# Side-chain changes in a nanobody designed against 8-oxo-dGTP diphosphatase

Target, 8-oxo-dGTP diphosphatase from Cardiobacteriaceae: MSQPLSVAAGILMNAQQEVLIAERPQGKAYAGYWEFPGGKIETGESAVDALVREFQEELGIDTAEEHWQVFYCGSRAQEVNLTFLLAQTNLRYSPKGLENQRWKWVSIAELSRYQFPEPNTQMLKKLQEKFLIEKDAL

Starting nanobody: EVQLQASGGGLVQAGGSLRLSCAASRSLSYILASGWYRQAPGKQRELVASIISSGKTEYPDSVKGRFAISRDNAENTVYLQMNSLKPEDTAVYYCNTQIGFRVDFWGQGTQVTVSS

This is the structural model for those sequences.
Amino acid sequence: MSQPLSVAAGILMNAQQEVLIAERPQGKAYAGYWEFPGGKIETGESAVDALVREFQEELGIDTAEEHWQVFYCGSRAQEVNLTFLLAQTNLRYSPKGLENQRWKWVSIAELSRYQFPEPNTQMLKKLQEKFLIEKDAL
Amino acid sequence: EVQLQASGGGLVQAGGSLRLSCAASRSLSYILASGWYRQAPGKQRELVASIISSGKTEYPDSVKGRFAISRDNAENTVYLQMNSLKPEDTAVYYCNTQIGFRVDFWGQGTQVTVSS
């Protein structure tokens, strides 16, 4: 029996409640769509290890000092285990599009203006519920 | 691990048609995208068709109107219908499946040769 693939993605949020996203490059499927940095969790890596490596490879930033915590877990058809980790940072980063992609810090309130692949839909809903819907309106 | 098996290549006369198949070892229902790429000798690999999870398809101008990508989730297979073939379409064709977050799997190529 094949084992599910394990994938991690990172929601790096700054003090202004902006998250770092990257645009998929031209010449590939989903060109022009946006995504959170991430990738396959390789043998011997934790999800955090994979994220730190992927942020370095994709955007040239070292996120090893961040406190990454599980935010959302999904499974699709028993074939992929997808883990979104969240870190809230006070550090200033200077990302570089090392794979010819564009990147942006985008406020959580404005994420709906960007196209994301459908598997992100439930995670994005949870993200907005946690950070945009003020609970103090009781 | 996703394994992809591409088939359906061969020799065909200009103006003819071929249908390529890419069978996946795992369900396609969870994937972000599937695509067909081609590489002619001395050239870089180029995307010729993609289909994303919503069913939206995209093609470069060089093949638009002649090539059609489709996906059959029940058969775990992605197809490329190639019509009105030209000698310029001669290349090794590769299928690709993306499961998101930069996780790609590639099939072995299948040769397509279009004679005049």

The site combines a largely hydrophobic strand surface (target L5, V7, V80, L82 and F84), charged residues including R24, K40, R76 and E79, and a loop spanning G27 to Y30. The binder's CDR3 lies on the strands, CDR2 meets the loop, and CDR1 reaches from target E79 to target Y30. Numbering is sequential along each chain, not by an antibody scheme.

All structures and binding outcomes here come from calculation, not experiment. Each design mutates the running best, initially the starting nanobody, and is compared with it.

## 1. A33→L

The CDR1 mutation A33→L gives a predicted loss. Binder A33 rests against target Y30, whereas the leucine variant cannot be placed with confidence. Crowding by the larger side chain is a possible cause.

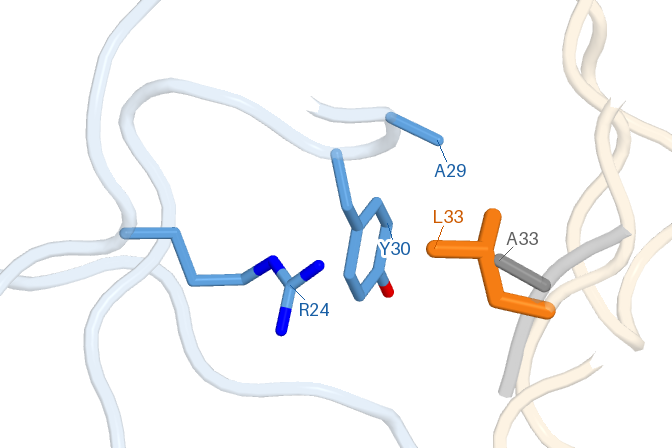
Binder A33→L near target R24, A29 and Y30, with old side chains gray, new ones orange and target residues blue in all close-ups. Throughout, dashed lines are the polar contacts of just the one model drawn; the description keeps to bonds found in a majority of the models.

## 2. A33→P + S50→P

A33→P + S50→P is strongly disfavored by the calculation. The original residues touch target Y30 and A29, respectively, and the variant has no reliable pose. Proline restricts the backbone and removes an amide hydrogen, so either mutation could distort this face of the binder.

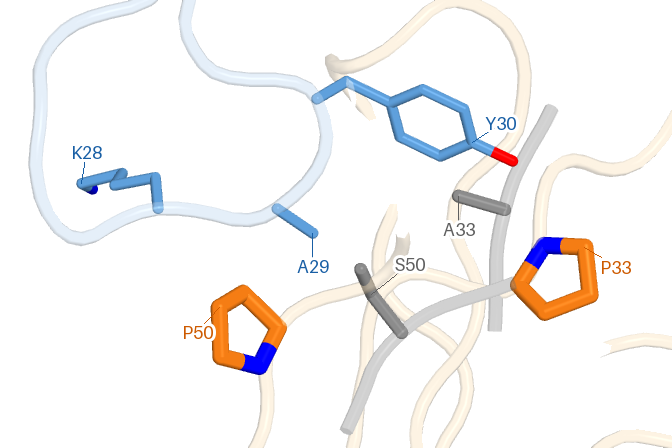
Binder A33→P + S50→P beside target K28, A29 and Y30.

## 3. L32→E

L32→E in CDR1 is predicted to be neutral. Glutamate keeps the backbone hydrogen bond to target Y30 and the contact with P119, but no longer packs against target Y30 or P117. That part of leucine's packing appears dispensable here.

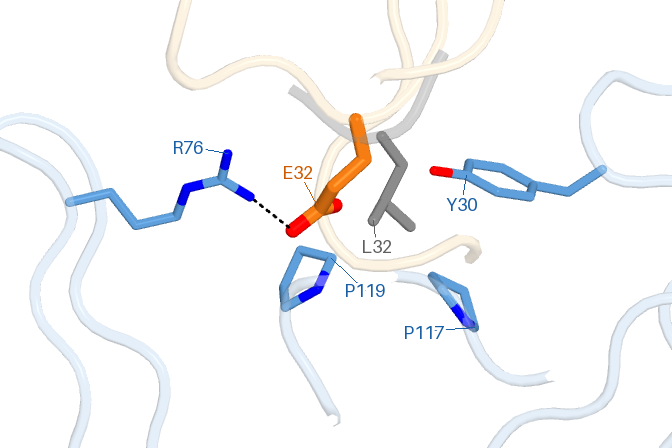
Binder L32→E among target Y30, R76, P117 and P119.

## 4. I52→F + G100→Y

With I52→F + G100→Y, predicted affinity is essentially unchanged. In CDR3, tyrosine reaches target V7 and L82 and hydrogen-bonds to N120, where glycine only grazed V7. In CDR2, F52 keeps target Y30 but loses Y33, and binder S53 loses a hydrogen bond to target Y30. These changes may cancel.

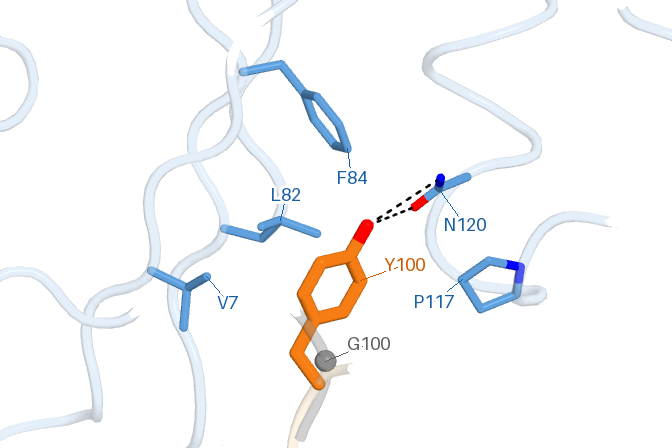
Binder G100→Y with target V7, L82, F84, P117 and N120.

## 5. L28→I + Y30→S

The CDR1 pair L28→I + Y30→S yields a predicted gain and becomes the running best. Binder Y30 lay against target R76, E79 and V80. Serine instead hydrogen-bonds through its backbone to R76 and E79, and through its hydroxyl to E79. Binder S29 also gains a backbone bond to E79, although binder R26 loses its salt bridge there.

The smaller residue plausibly lets the loop approach more closely. I28 only brushes E79, but its contribution is not tested separately.

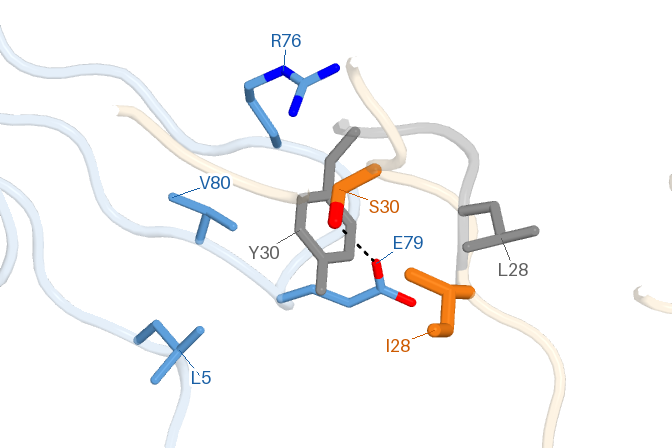
Binder L28→I + Y30→S near target L5, R76, E79 and V80.

## 6. I99→L + F101→L

I99→L + F101→L in CDR3 is favored by the calculation, and both mutations are carried forward. Binder position 99 retains its contact with target L5 and its backbone bond to R76. Position 101 changes partners: phenylalanine lay among target V7, L82, F84, P119 and N120, while leucine meets R24, Y30, E35 and P117 and bonds to R24 through its backbone. This new seating may suit the loop better, though neither mutation can be credited alone.

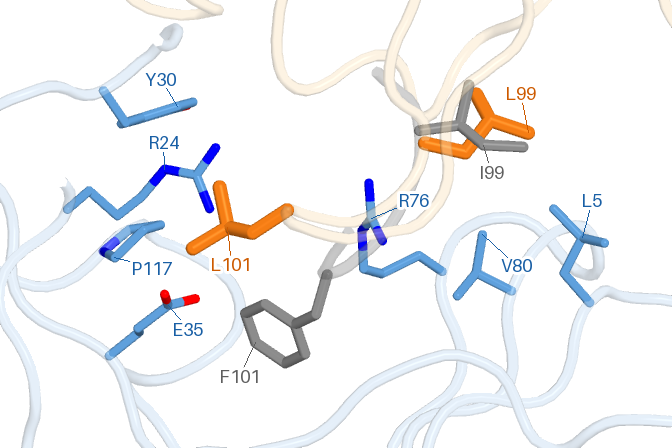
Binder I99→L + F101→L with target L5, R24, Y30, E35, R76, V80 and P117.

## 7. V103→M

V103→M leaves predicted affinity about the same. Valine touches target K40, and the longer methionine also reaches L5 and V7. Binder L99 meanwhile loses L5, so the hydrophobic contact may simply be redistributed within CDR3.

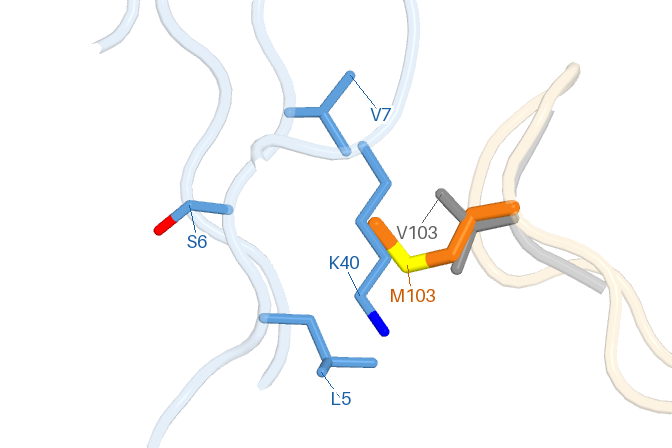
Binder V103→M beside target L5, S6, V7 and K40.

## 8. S29→Y + S30→R

A large predicted loss follows S29→Y + S30→R. The serines' hydrogen bonds to target R76 and E79 disappear, with binder Y29 making no stable contact and R30 only skimming the surface. The pose shifts, and binder L101 leaves target R24. Bulky side chains probably prevent the close approach of CDR1.

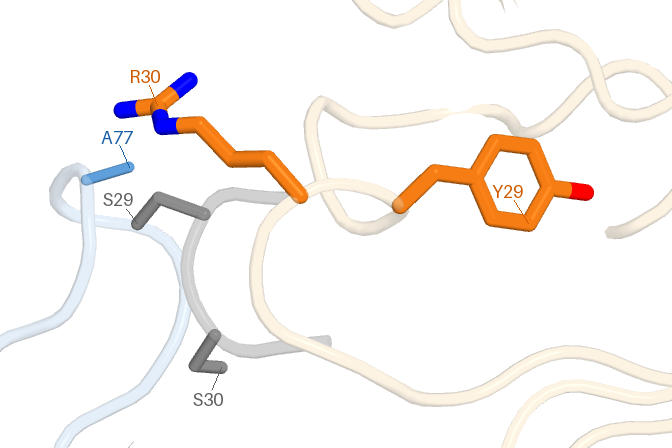
Binder S29→Y + S30→R near target A77, with the previous binder superimposed on the new pose.

## 9. I52→Y + L99→I

I52→Y + L99→I is predicted to be strongly deleterious. Binder I99 touches target V80 but lacks leucine's L5 contact and backbone bond to R76. Binder Y52 bonds to the backbone of target Y30, yet binder A33, S50 and S53 lose interactions with that loop. Isoleucine supported the R76 bond before design 6, so its shape alone is an unlikely explanation.

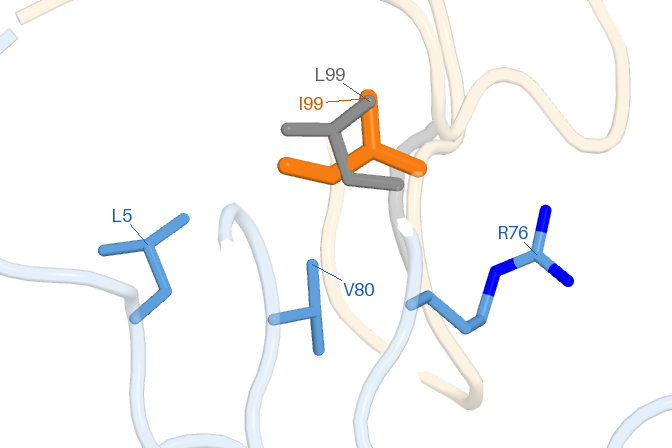
Binder L99→I near target L5, R76 and V80.

## 10. G100→D

Predicted affinity is higher with G100→D, which joins the running best. Glycine had no stable partner, whereas aspartate sits against target V7. Binder R102 gains a hydrogen bond to the backbone of target F36, binder S30 gains one to that of R76, and binder L99 moves from L5 to V80. Aspartate forms no salt bridge with the target, so the benefit may come from shaping CDR3.

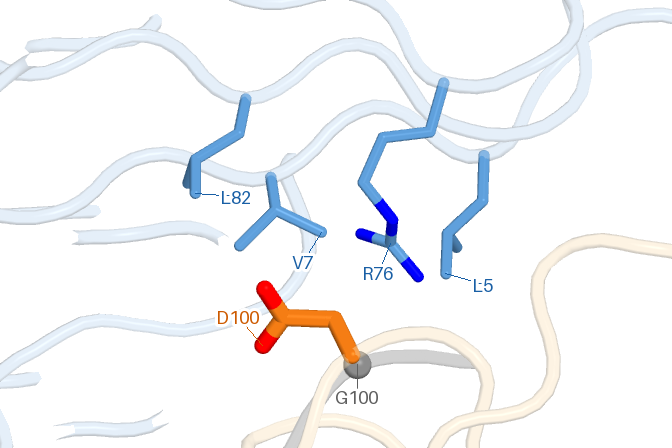
Binder G100→D with target L5, V7, R76 and L82.

## 11. S53→A

The calculation is indifferent to S53→A in CDR2. Removing the hydroxyl eliminates a hydrogen bond to target Y30 and leaves only a marginal contact. The bond may be worth little more than hydration of the same groups.

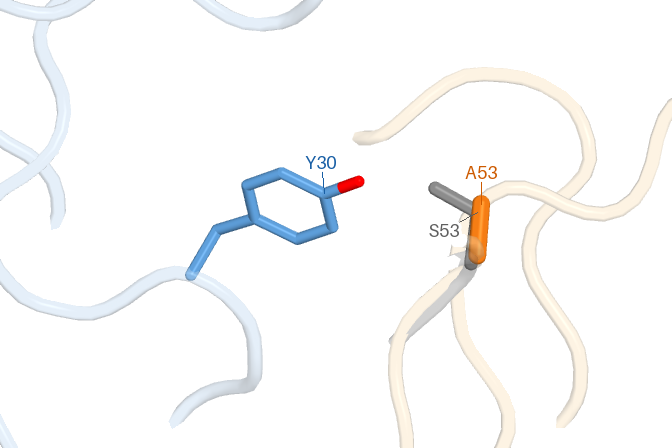
Binder S53→A next to target Y30.

## 12. D100→E

D100→E lowers predicted affinity. Both acids touch target V7, but with glutamate, binder R102 leaves G39, forms salt bridges with E35 and E58, and approaches the like-charged R24. The extra methylene may unsettle CDR3 by more than the salt bridges repay.

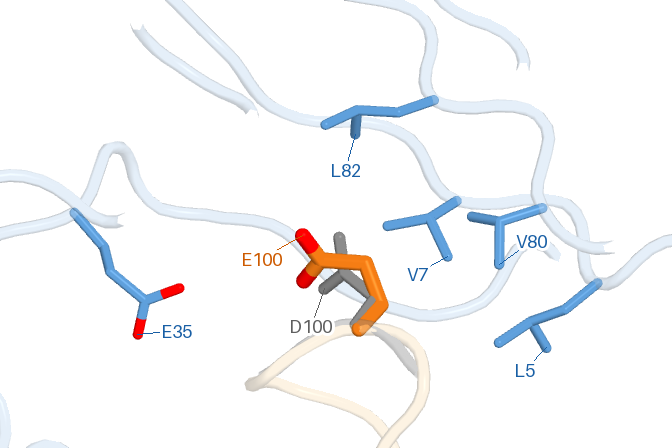
Binder D100→E among target L5, V7, E35, V80 and L82.

## 13. I52→L + R102→Y

The calculation strongly disfavors I52→L + R102→Y. Binder L52 still touches target Y30. Binder Y102 keeps arginine's interactions with target F36, G38 and G39 and adds V7, A9 and L82. However, binder S29 loses its bonds to E79, and S30 its bond to the R76 backbone. Extra packing in CDR3 may come at the expense of CDR1, although the mutations are not separated.

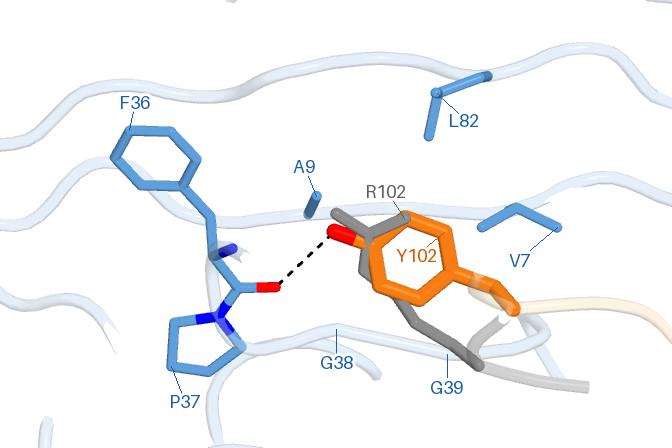
Binder R102→Y with target V7, A9, F36, P37, G38, G39 and L82.

## 14. S50→G

S50→G is predicted to be deleterious. Without its side chain, this CDR2 position loses target A29, and the binder's framework residue L47 loses K28. Serine appears to help seat the target loop.

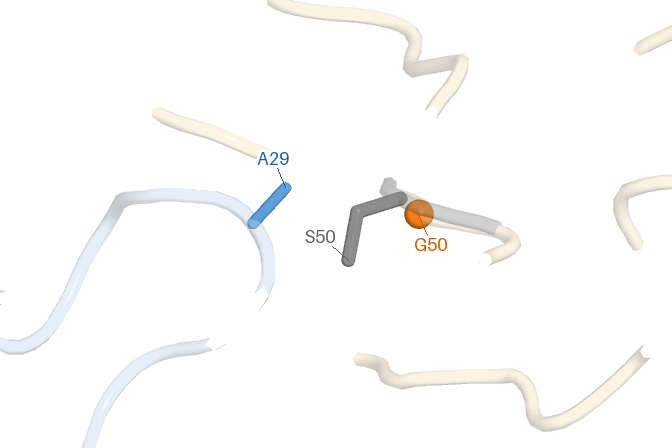
Binder S50→G opposite target A29.

## 15. S30→Y + D100→S

For S30→Y + D100→S, predicted affinity is lower. The restored tyrosine bonds to target E118 in place of serine's network with R76 and E79. Binder S100 scarcely reaches V7 or V80, and binder L99 and R102 lose their bonds to target R76 and F36. Changes in either loop could explain the result.

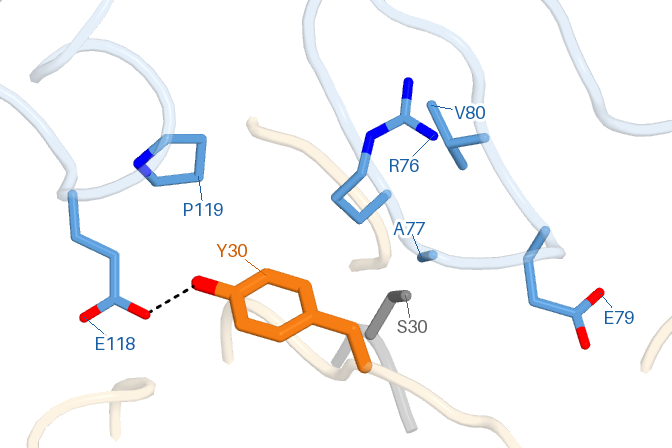
Binder S30→Y near target R76, A77, E79, V80, E118 and P119.

## 16. S29→A

S29→A produces neither a predicted gain nor a loss. Alanine gives up the side-chain hydrogen bond to target E79 but keeps the backbone one, suggesting that the main chain matters more here.

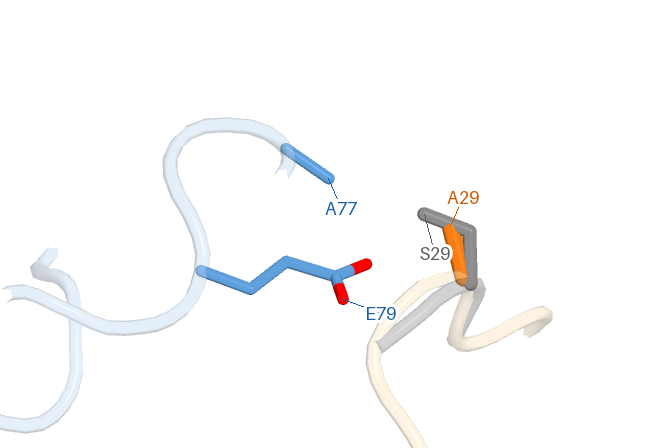
Binder S29→A beside target A77 and E79.

## 17. A33→M + F105→N

A33→M + F105→N results in a large predicted loss. Methionine keeps target Y30 and reaches A29, which binder S50 no longer touches. In CDR3, polar asparagine abandons phenylalanine's contact with target L5. Crowding at the loop and lost hydrophobic cover are both plausible causes.

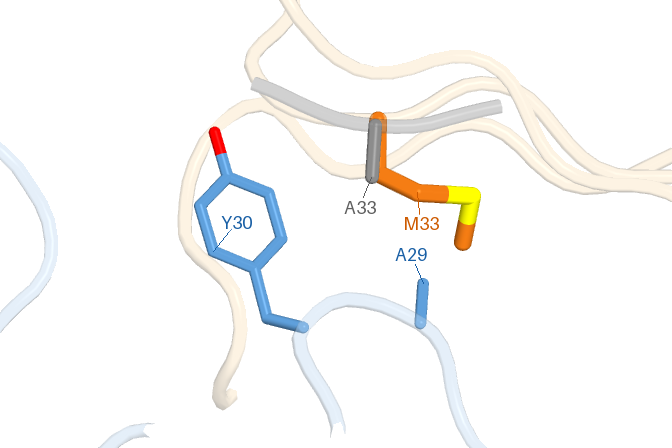
Binder A33→M against target A29 and Y30.

## Final design and target preferences

The best design overall is design 10, carrying L28→I + Y30→S + I99→L + G100→D + F101→L. Its predicted affinity is far higher than that of the starting nanobody, and its interface is modelled with confidence.

Final sequence: EVQLQASGGGLVQAGGSLRLSCAASRSISSILASGWYRQAPGKQRELVASIISSGKTEYPDSVKGRFAISRDNAENTVYLQMNSLKPEDTAVYYCNTQLDLRVDFWGQGTQVTVSS

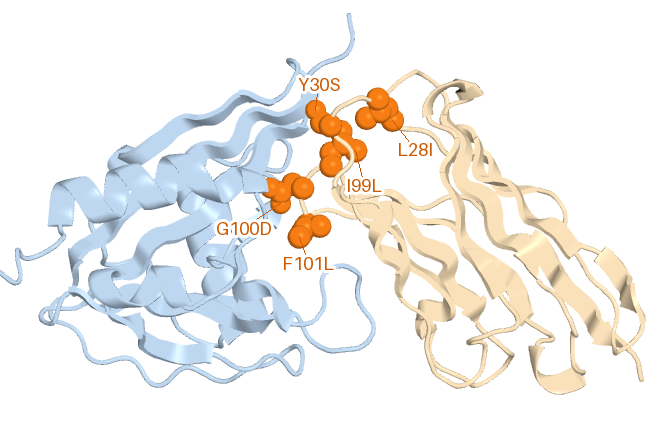
The final complex, with the target pale blue, the binder pale orange and side chains that differ from the start as orange spheres.

At target R76 and E79, the predictions favor small CDR1 residues that allow backbone hydrogen bonds: serine at binder position 30, and serine or alanine at 29. Against the target's G27–Y30 loop, they favor retaining binder A33, S50 and I52, while positions 32 and 53 tolerate glutamate and alanine, respectively.

In CDR3, the preferred set is leucine at 99 and 101, anchored to target R76 and R24, with the short aspartate at 100 beside target V7. Binder R102 bonds to the backbone of target F36, and hydrophobic residues at 103 and 105 cover target L5. Support for 99, 101, 102 and 105 comes only from paired mutations.

The predictions argue against leucine at binder position 33, glycine at 50 and glutamate at 100 and, from paired mutations, against prolines at 33 and 50 or bulk at 29 and 30. Added packing or salt bridges bring no reliable predicted gain, particularly when the hydrogen bonds to target R76 and E79 are lost.